A binder for this site has to cover exposed hydrophobic side chains while accommodating the polar and charged groups scattered around them, on a surface pieced together from helices, a strand and loops. The target was the Roseomonas protein annotated as phage tail assembly chaperone protein, E, or 41 or 14, possibly just one domain of it.

The target sequence: MHDDDAILDVDVIEEIPPKRINFPAIEFAGKKYDRLVLRSPTAQALDEAEAKSVQSTSIAGAVHLIHRVSGLPLGVCLQLDPRVLHLAGAYFERFTPPAPKAGGDA

The starting minibinder, 93 residues long: SEEEEPSEISIEKFMEMLINVMKIYKEIQRERKGGKPSKELVRRLLRLVRKLSIRIRRAEPFMSPEYREYVEEYLEVLEELAEWGEKVLKELS

Backbone model:
Amino acid sequence: MHDDDAILDVDVIEEIPPKRINFPAIEFAGKKYDRLVLRSPTAQALDEAEAKSVQSTSIAGAVHLIHRVSGLPLGVCLQLDPRVLHLAGAYFERFTPPAPKAGGDA
Amino acid sequence: SEEEEPSEISIEKFMEMLINVMKIYKEIQRERKGGKPSKELVRRLLRLVRKLSIRIRRAEPFMSPEYREYVEEYLEVLEELAEWGEKVLKELS
């Protein structure tokens, strides 16, 4: 086809494995939950979480993102320990686009 | 207006109220584990759930379709809590 493959700076997106977070059992609607598994969020899920964070605390955004990504019921996500929210946040930061490159390694 | 405008119900305020509801729910569950929960605490839960549900329903006509769909998941949580709370209150009668 065309030979615009003269791309000299190529970024490769590597797979990030799922993360499991364990926590003391949380009960909601007659069921107990003691863990969640986070997987790669979609851009839509990230955008939705950001919109919620802009108008309130980061808790609203984190709760939403965890619910969408893990499938953990929302009533359980609303009861998560703030430390679980922080661990989840650290995982999600790995999917934040890298800072724009200004001529190489930053 | 002397109250928050329905078209501008704050996600922040909504989430704060919802988190408070969940804190009360957790306290009731803690009391149930140790014996039986306070009727007053269960009634407080129900009042907050109902108040929040009404605020959401009044605000729904002013929400975007995307936001409305999102909020409906929270309404489901509130409905489950209301049903649960009423059941618990009957058990305490």

Every structure and outcome here was computed, and no affinity was measured. In the starting model, the binder met the target with helix 1, carrying M15, L18, M22, Y25 and K26, and helix 3, carrying Y70, Y74, V77, E80 and L81. Each new design was made from the best design so far and compared with it.

The predicted grip of the E12D+M22W design on the target loosened. The binder's M22 had rested against the target's F28, G75 and Q79, while its E12 only grazed target S56. Afterwards the binder could not be placed reliably. A rigid indole may not fit where a flexible methionine did, although the two edits were not separated here.

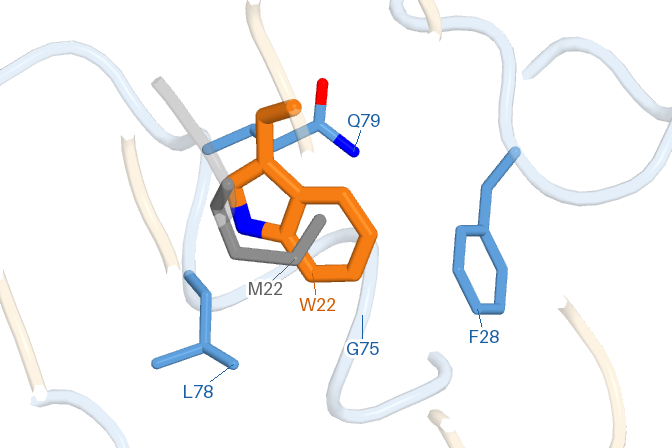
M22W, with the old side chain in gray, the new one in orange and the target's F28, G75, L78 and Q79 in blue. Each close-up shows one of several predicted models, with close polar atoms joined by dashes; the discussion ignores those that don't recur across predictions.

M22R+Q29T was worth a look, because it severely impaired predicted binding. Again no trustworthy pose emerged. The binder's Q29 had hardly reached target E27, so I suspect position 22, where arginine would bring a charge into a largely nonpolar spot. The starting design stayed in place.

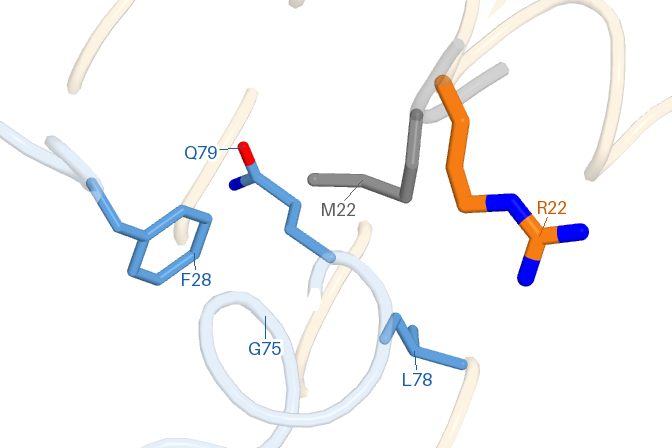
M22R beside the target's F28, G75, L78 and Q79.

E80T seemed to enhance predicted affinity greatly, and it gave the new best design so far. Both side chains at this helix 3 position lay against the target's F28, so the partner stayed the same while the chemistry changed. A carboxylate is costly to strip of water beside a phenyl ring, and the small, neutral threonine, with its methyl group, probably made a better neighbour.

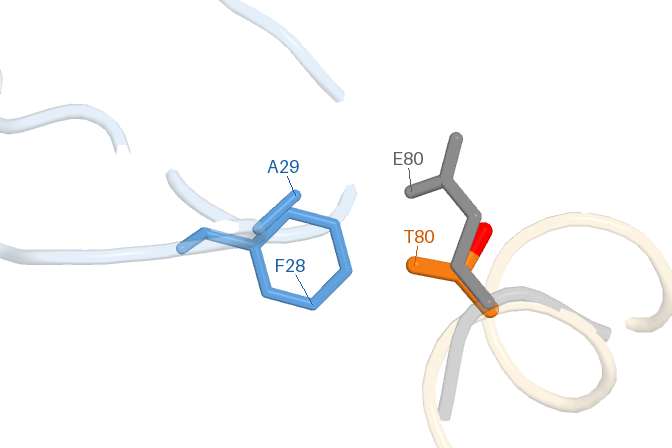
E80T with the target's F28 and A29.

So here was the deal with V77A+T80E: it was predicted to bind far worse. The binder's V77 had touched the target's F28, L74, G75 and L78, and the edited design had no dependable binding mode. Alanine would fill less of that space, but restoring glutamate at 80 also undid a large gain, so the cost of V77A itself remained unknown.

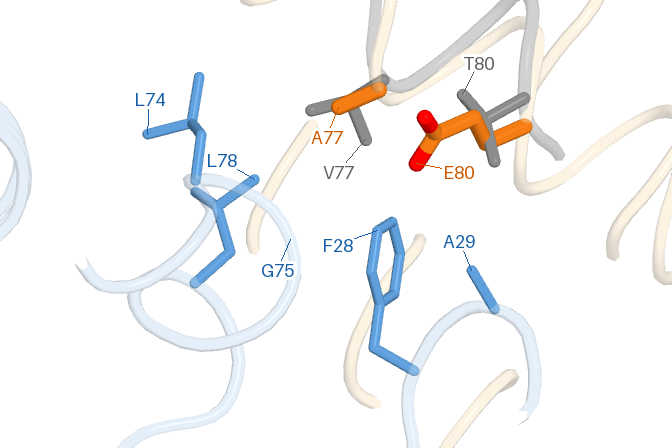
V77A+T80E among the target's F28, A29, L74, G75 and L78.

The modelled hold of the M15N design on the target slackened. On helix 1, methionine had covered the target's A60, V63 and L78, whereas asparagine made a hydrogen bond to target S56. The binder's W84 also picked up target A29. Apparently neither made up for the lost nonpolar contact, as one might expect when an exposed hydrogen bond must compete with water.

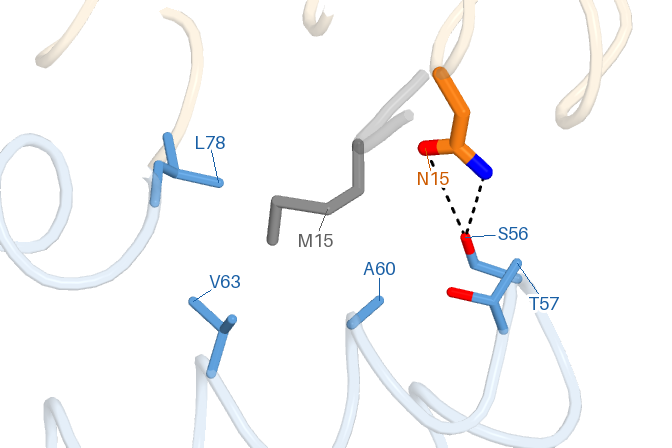
M15N near the target's S56, T57, A60, V63 and L78.

L18M+K26R deserved a look, because it improved computed binding, and both edits were carried forward with E80T. The two helix 1 positions kept their partners, 18 on the target's L78 and 26 on its Q79, and the binder's Y74 now reached L78 as well. Flexible methionine may have let its neighbours settle, or arginine may have offered Q79 a broader face; neither edit was tried alone.

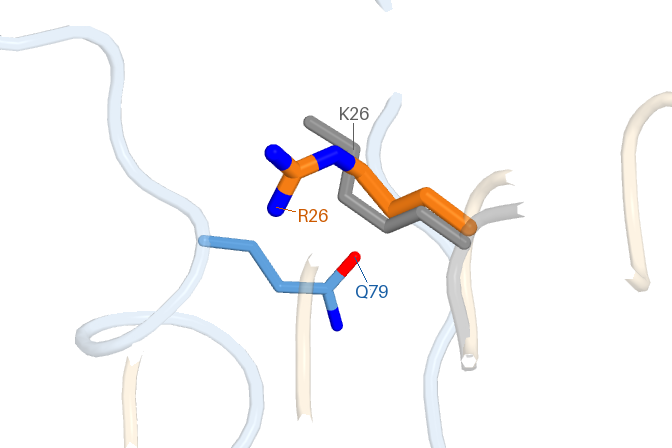
K26R next to the target's Q79.

Y70I+E73L appeared to diminish predicted affinity. On helix 3, isoleucine kept the tyrosine's contact with target K52. The binder's E73, however, had made a hydrogen bond to target H67 and a salt bridge with target R68, and leucine merely brushed the target's H67 and L74. Elsewhere, binder V77 gained target L78 as M22 lost it, and binder Y25 left target Q79. Losing the polar pairing seems the likelier cause.

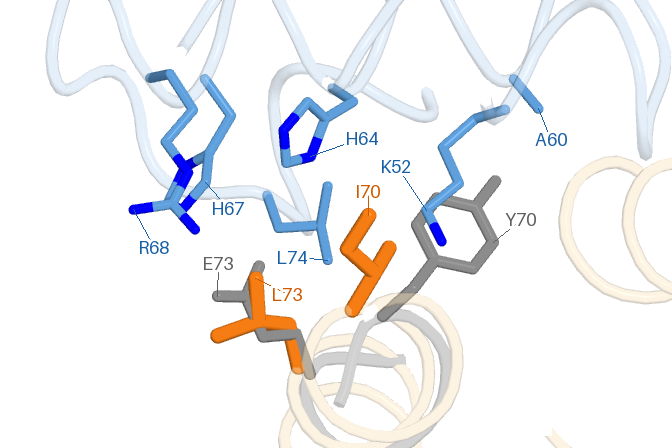
Y70I+E73L with the target's K52, A60, H64, H67, R68 and L74.

With E12Y+Y25L, the story was this: it bound far worse in the prediction. The binder's Y25 had spanned the target's F28 and Q79, but leucine reached only F28. Position 12 went from no stable contact to a glancing one with target S56. The whole binder shifted, taking its M18, M22 and R26 off the target's L78, F28 and Q79, respectively. Perhaps the ring at 25 had been helping to seat helix 1.

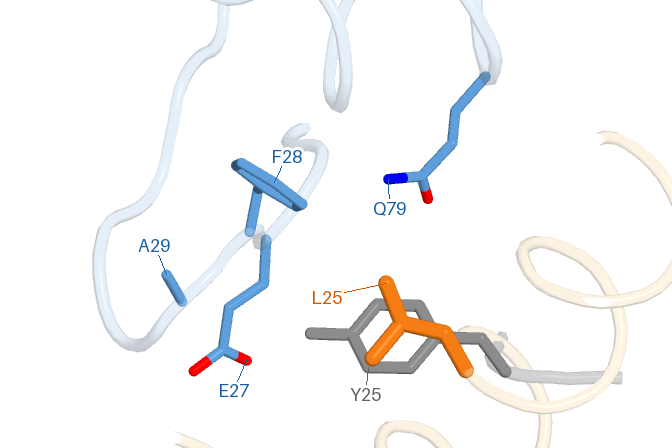
Y25L beside the target's E27, F28, A29 and Q79.

The computed grip of the R26F+L81I design loosened sharply. The binder's R26 had leaned on target Q79 and its L81 on target F28, and after the edits the pose was too uncertain to read. Phenylalanine may be a poor partner for the glutamine amide, or isoleucine's branch near the backbone may sit awkwardly in helix 3, but I could not tell these apart.

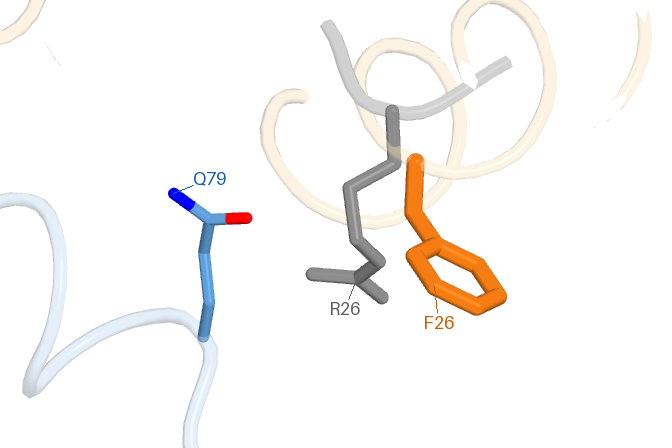
R26F and the target's Q79.

M18I+Y74M merited attention, because it badly impaired modelled binding. Isoleucine at 18 still met the target's L78. The binder's Y74 had lain across two target leucines, L74 and L78, and methionine only skimmed the first. New contacts from binder E12 to target S56 and from binder E73 to target H67 did not compensate. Loss of the broad aromatic surface is a plausible cause, though M18I may have contributed.

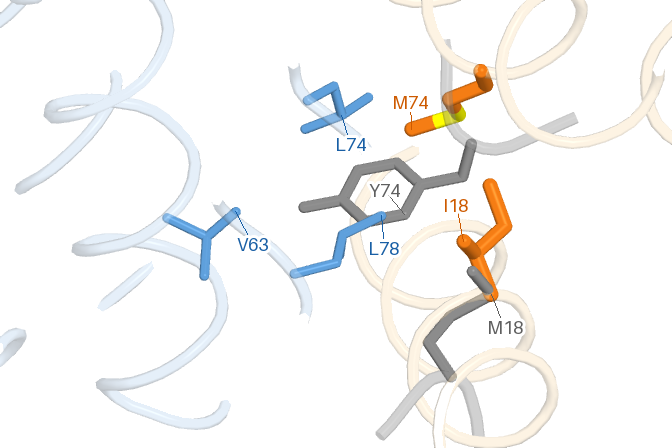
M18I+Y74M with the target's V63, L74 and L78.

R26M+E73D seemed to reduce predicted affinity by a wide margin. Methionine at 26 stayed on the target's Q79, but aspartate at 73 lost the links to target H67 and R68 and scarcely touched target L74. Aspartate has glutamate's charge with one less methylene, which suggests that reach mattered, although removing the arginine could also have hurt.

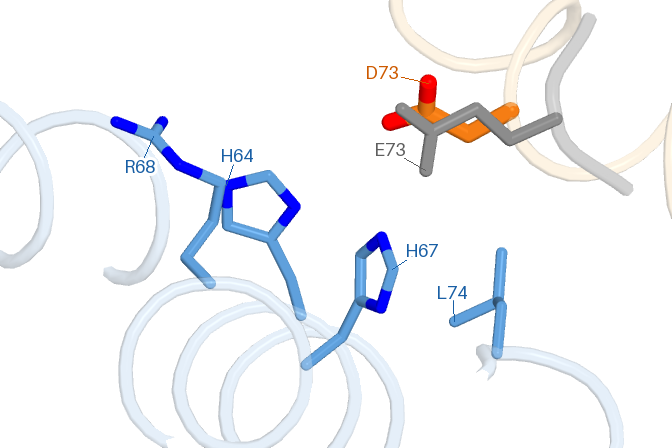
E73D near the target's H64, H67, R68 and L74.

Here was the deal with M15N, now on the background containing L18M+K26R: it was predicted to bind much worse. Asparagine again traded contact with target A60 for a hydrogen bond to target S56. The binder's I11 gained target Q55, but its M18 came off target L78 and its M22 off target F28, as though the disturbance had spread along helix 1.

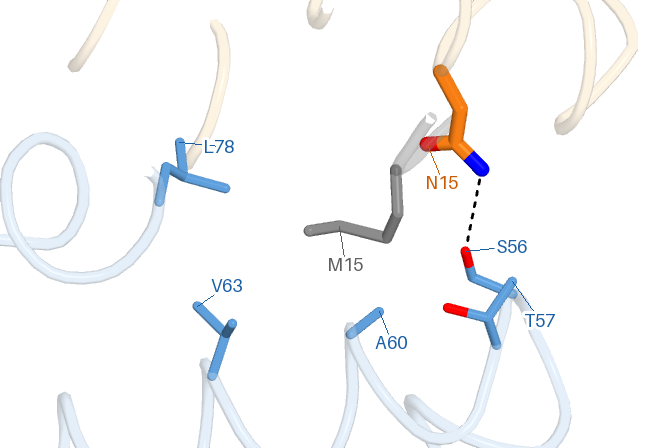
M15N among the target's S56, T57, A60, V63 and L78.

The predicted grip of the design with Y25L alone weakened greatly. This time leucine kept the target's Q79 and gave up its F28. Binder I11 gained target Q55, while binder M18 and R26 again lost target L78 and Q79. This isolated Y25L as damaging in its own right. In neither model did leucine bridge both of the tyrosine's partners, presumably because it was too short.

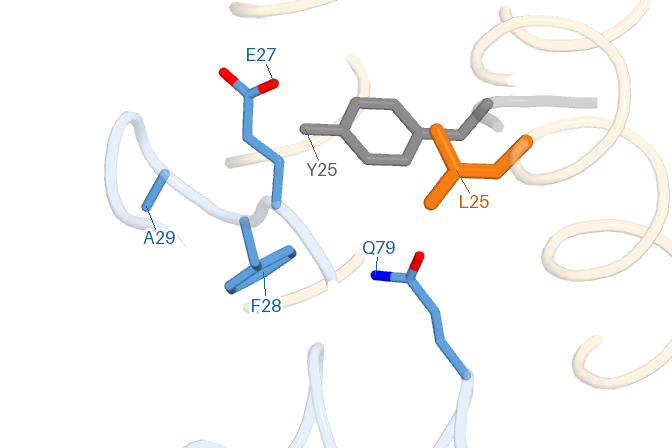
Y25L with the target's E27, F28, A29 and Q79.

E73P was worth examining, because it impaired predicted binding. Proline nestled against the target's L74 but gave up the bonds to its H67 and R68, and binder Y25 slipped off target Q79. Proline can also strain a helix, but the feature shared with leucine and aspartate at this position was the loss of those polar partners.

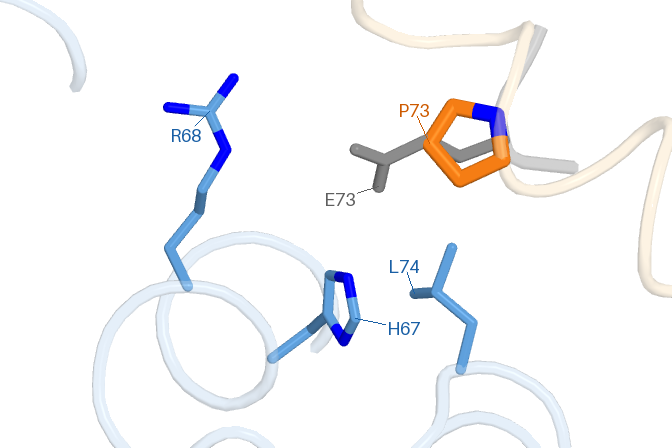
E73P beside the target's H67, R68 and L74.

E8A+L81V appeared to enhance computed affinity, and both edits joined the best design so far. Position 8, in a binder loop, had no lasting target contact before or after. Valine at 81 made less contact with target F28 than leucine had, while the neighbouring T80 gained target A29. The smaller side chain may have let helix 3 settle closer, but the contacts did not clearly explain the gain or assign it to either edit.

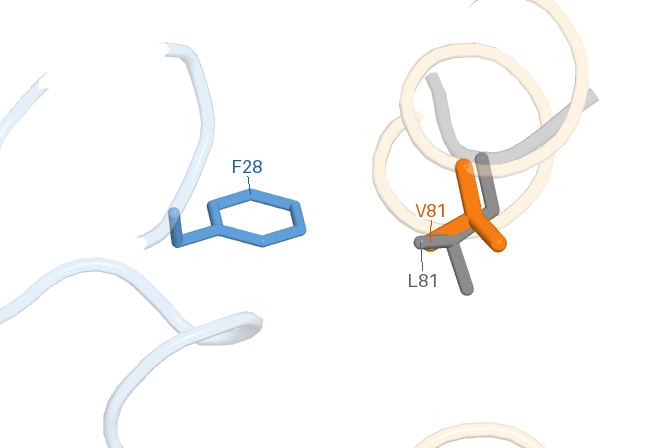
L81V and the target's F28.

For P6R+M15N, it came down to this: modelled binding was far worse. Neither proline nor arginine at loop position 6 held on to the target, and N15 once more swapped target A60 for a hydrogen bond to target S56. Given how M15N had fared alone, it was the probable cause.

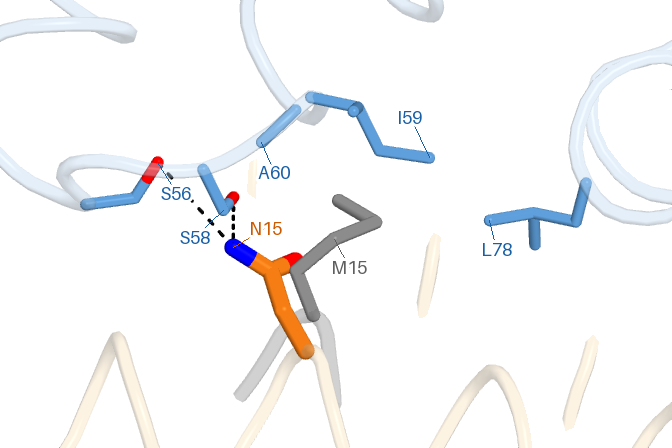
M15N near the target's S56, S58, I59, A60 and L78.

The predicted grip of the E12D design neither tightened nor loosened appreciably, and the edit was not kept. Glutamate had only grazed the target's S56 and T57, whereas aspartate sat against S56 and hydrogen bonded to the T57 backbone, perhaps gaining about what it paid in lost hydration. Although the background differed, this also pointed to M22W as the trouble in E12D+M22W.

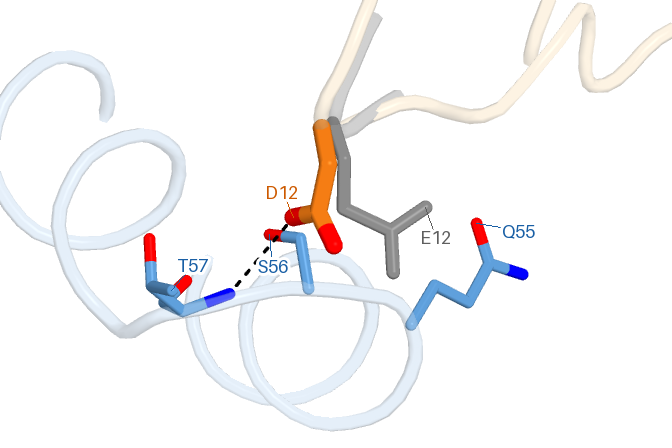
E12D with the target's Q55, S56 and T57.

The best design overall carried E8A+L18M+K26R+E80T+L81V. It was predicted to bind far better than the start, with a confidently modelled interface.

Its sequence: SEEEEPSAISIEKFMEMMINVMKIYREIQRERKGGKPSKELVRRLLRLVRKLSIRIRRAEPFMSPEYREYVEEYLEVLETVAEWGEKVLKELS

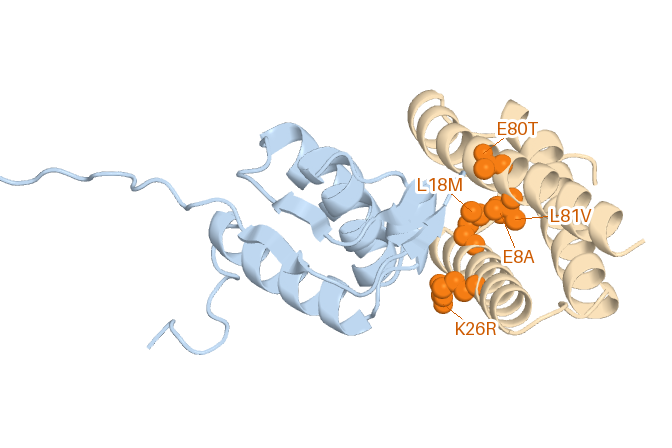
The whole final complex, with the target in pale blue, the binder in pale orange and the side chains that differ from the start as orange spheres.

The predictions favored a mostly hydrophobic two-helix face laid over the target's F28, L74, G75, L78 and Q79. On binder helix 1, that meant methionine at 15 for target A60, at 18 for target L78 and at 22 in the middle of the patch, with tyrosine at 25 bridging target F28 and Q79 and arginine at 26 alongside Q79. On helix 3, it meant tyrosine at 74 across the two target leucines, valine at 77 and, most clearly, a small neutral threonine in place of glutamate at 80, beside target F28. Valine sufficed at 81. At the edge, binder I11 met target Q55 and S56, and binder Y70 met target K52. Glutamate at 73 also looked worth keeping, since every design that replaced it fared worse, although its bonds to target H67 and R68 were not among the final model's main contacts.

The predictions disfavored asparagine at 15, leucine at 25 and proline at 73, each tested alone. On the weaker evidence of paired edits, they also argued against tryptophan or arginine at 22, giving up the ring at 74 and putting a nonpolar residue at 26. New hydrogen bonds to the target loop at S56 and T57 brought no predicted gain, and were a poor trade when they cost hydrophobic contact.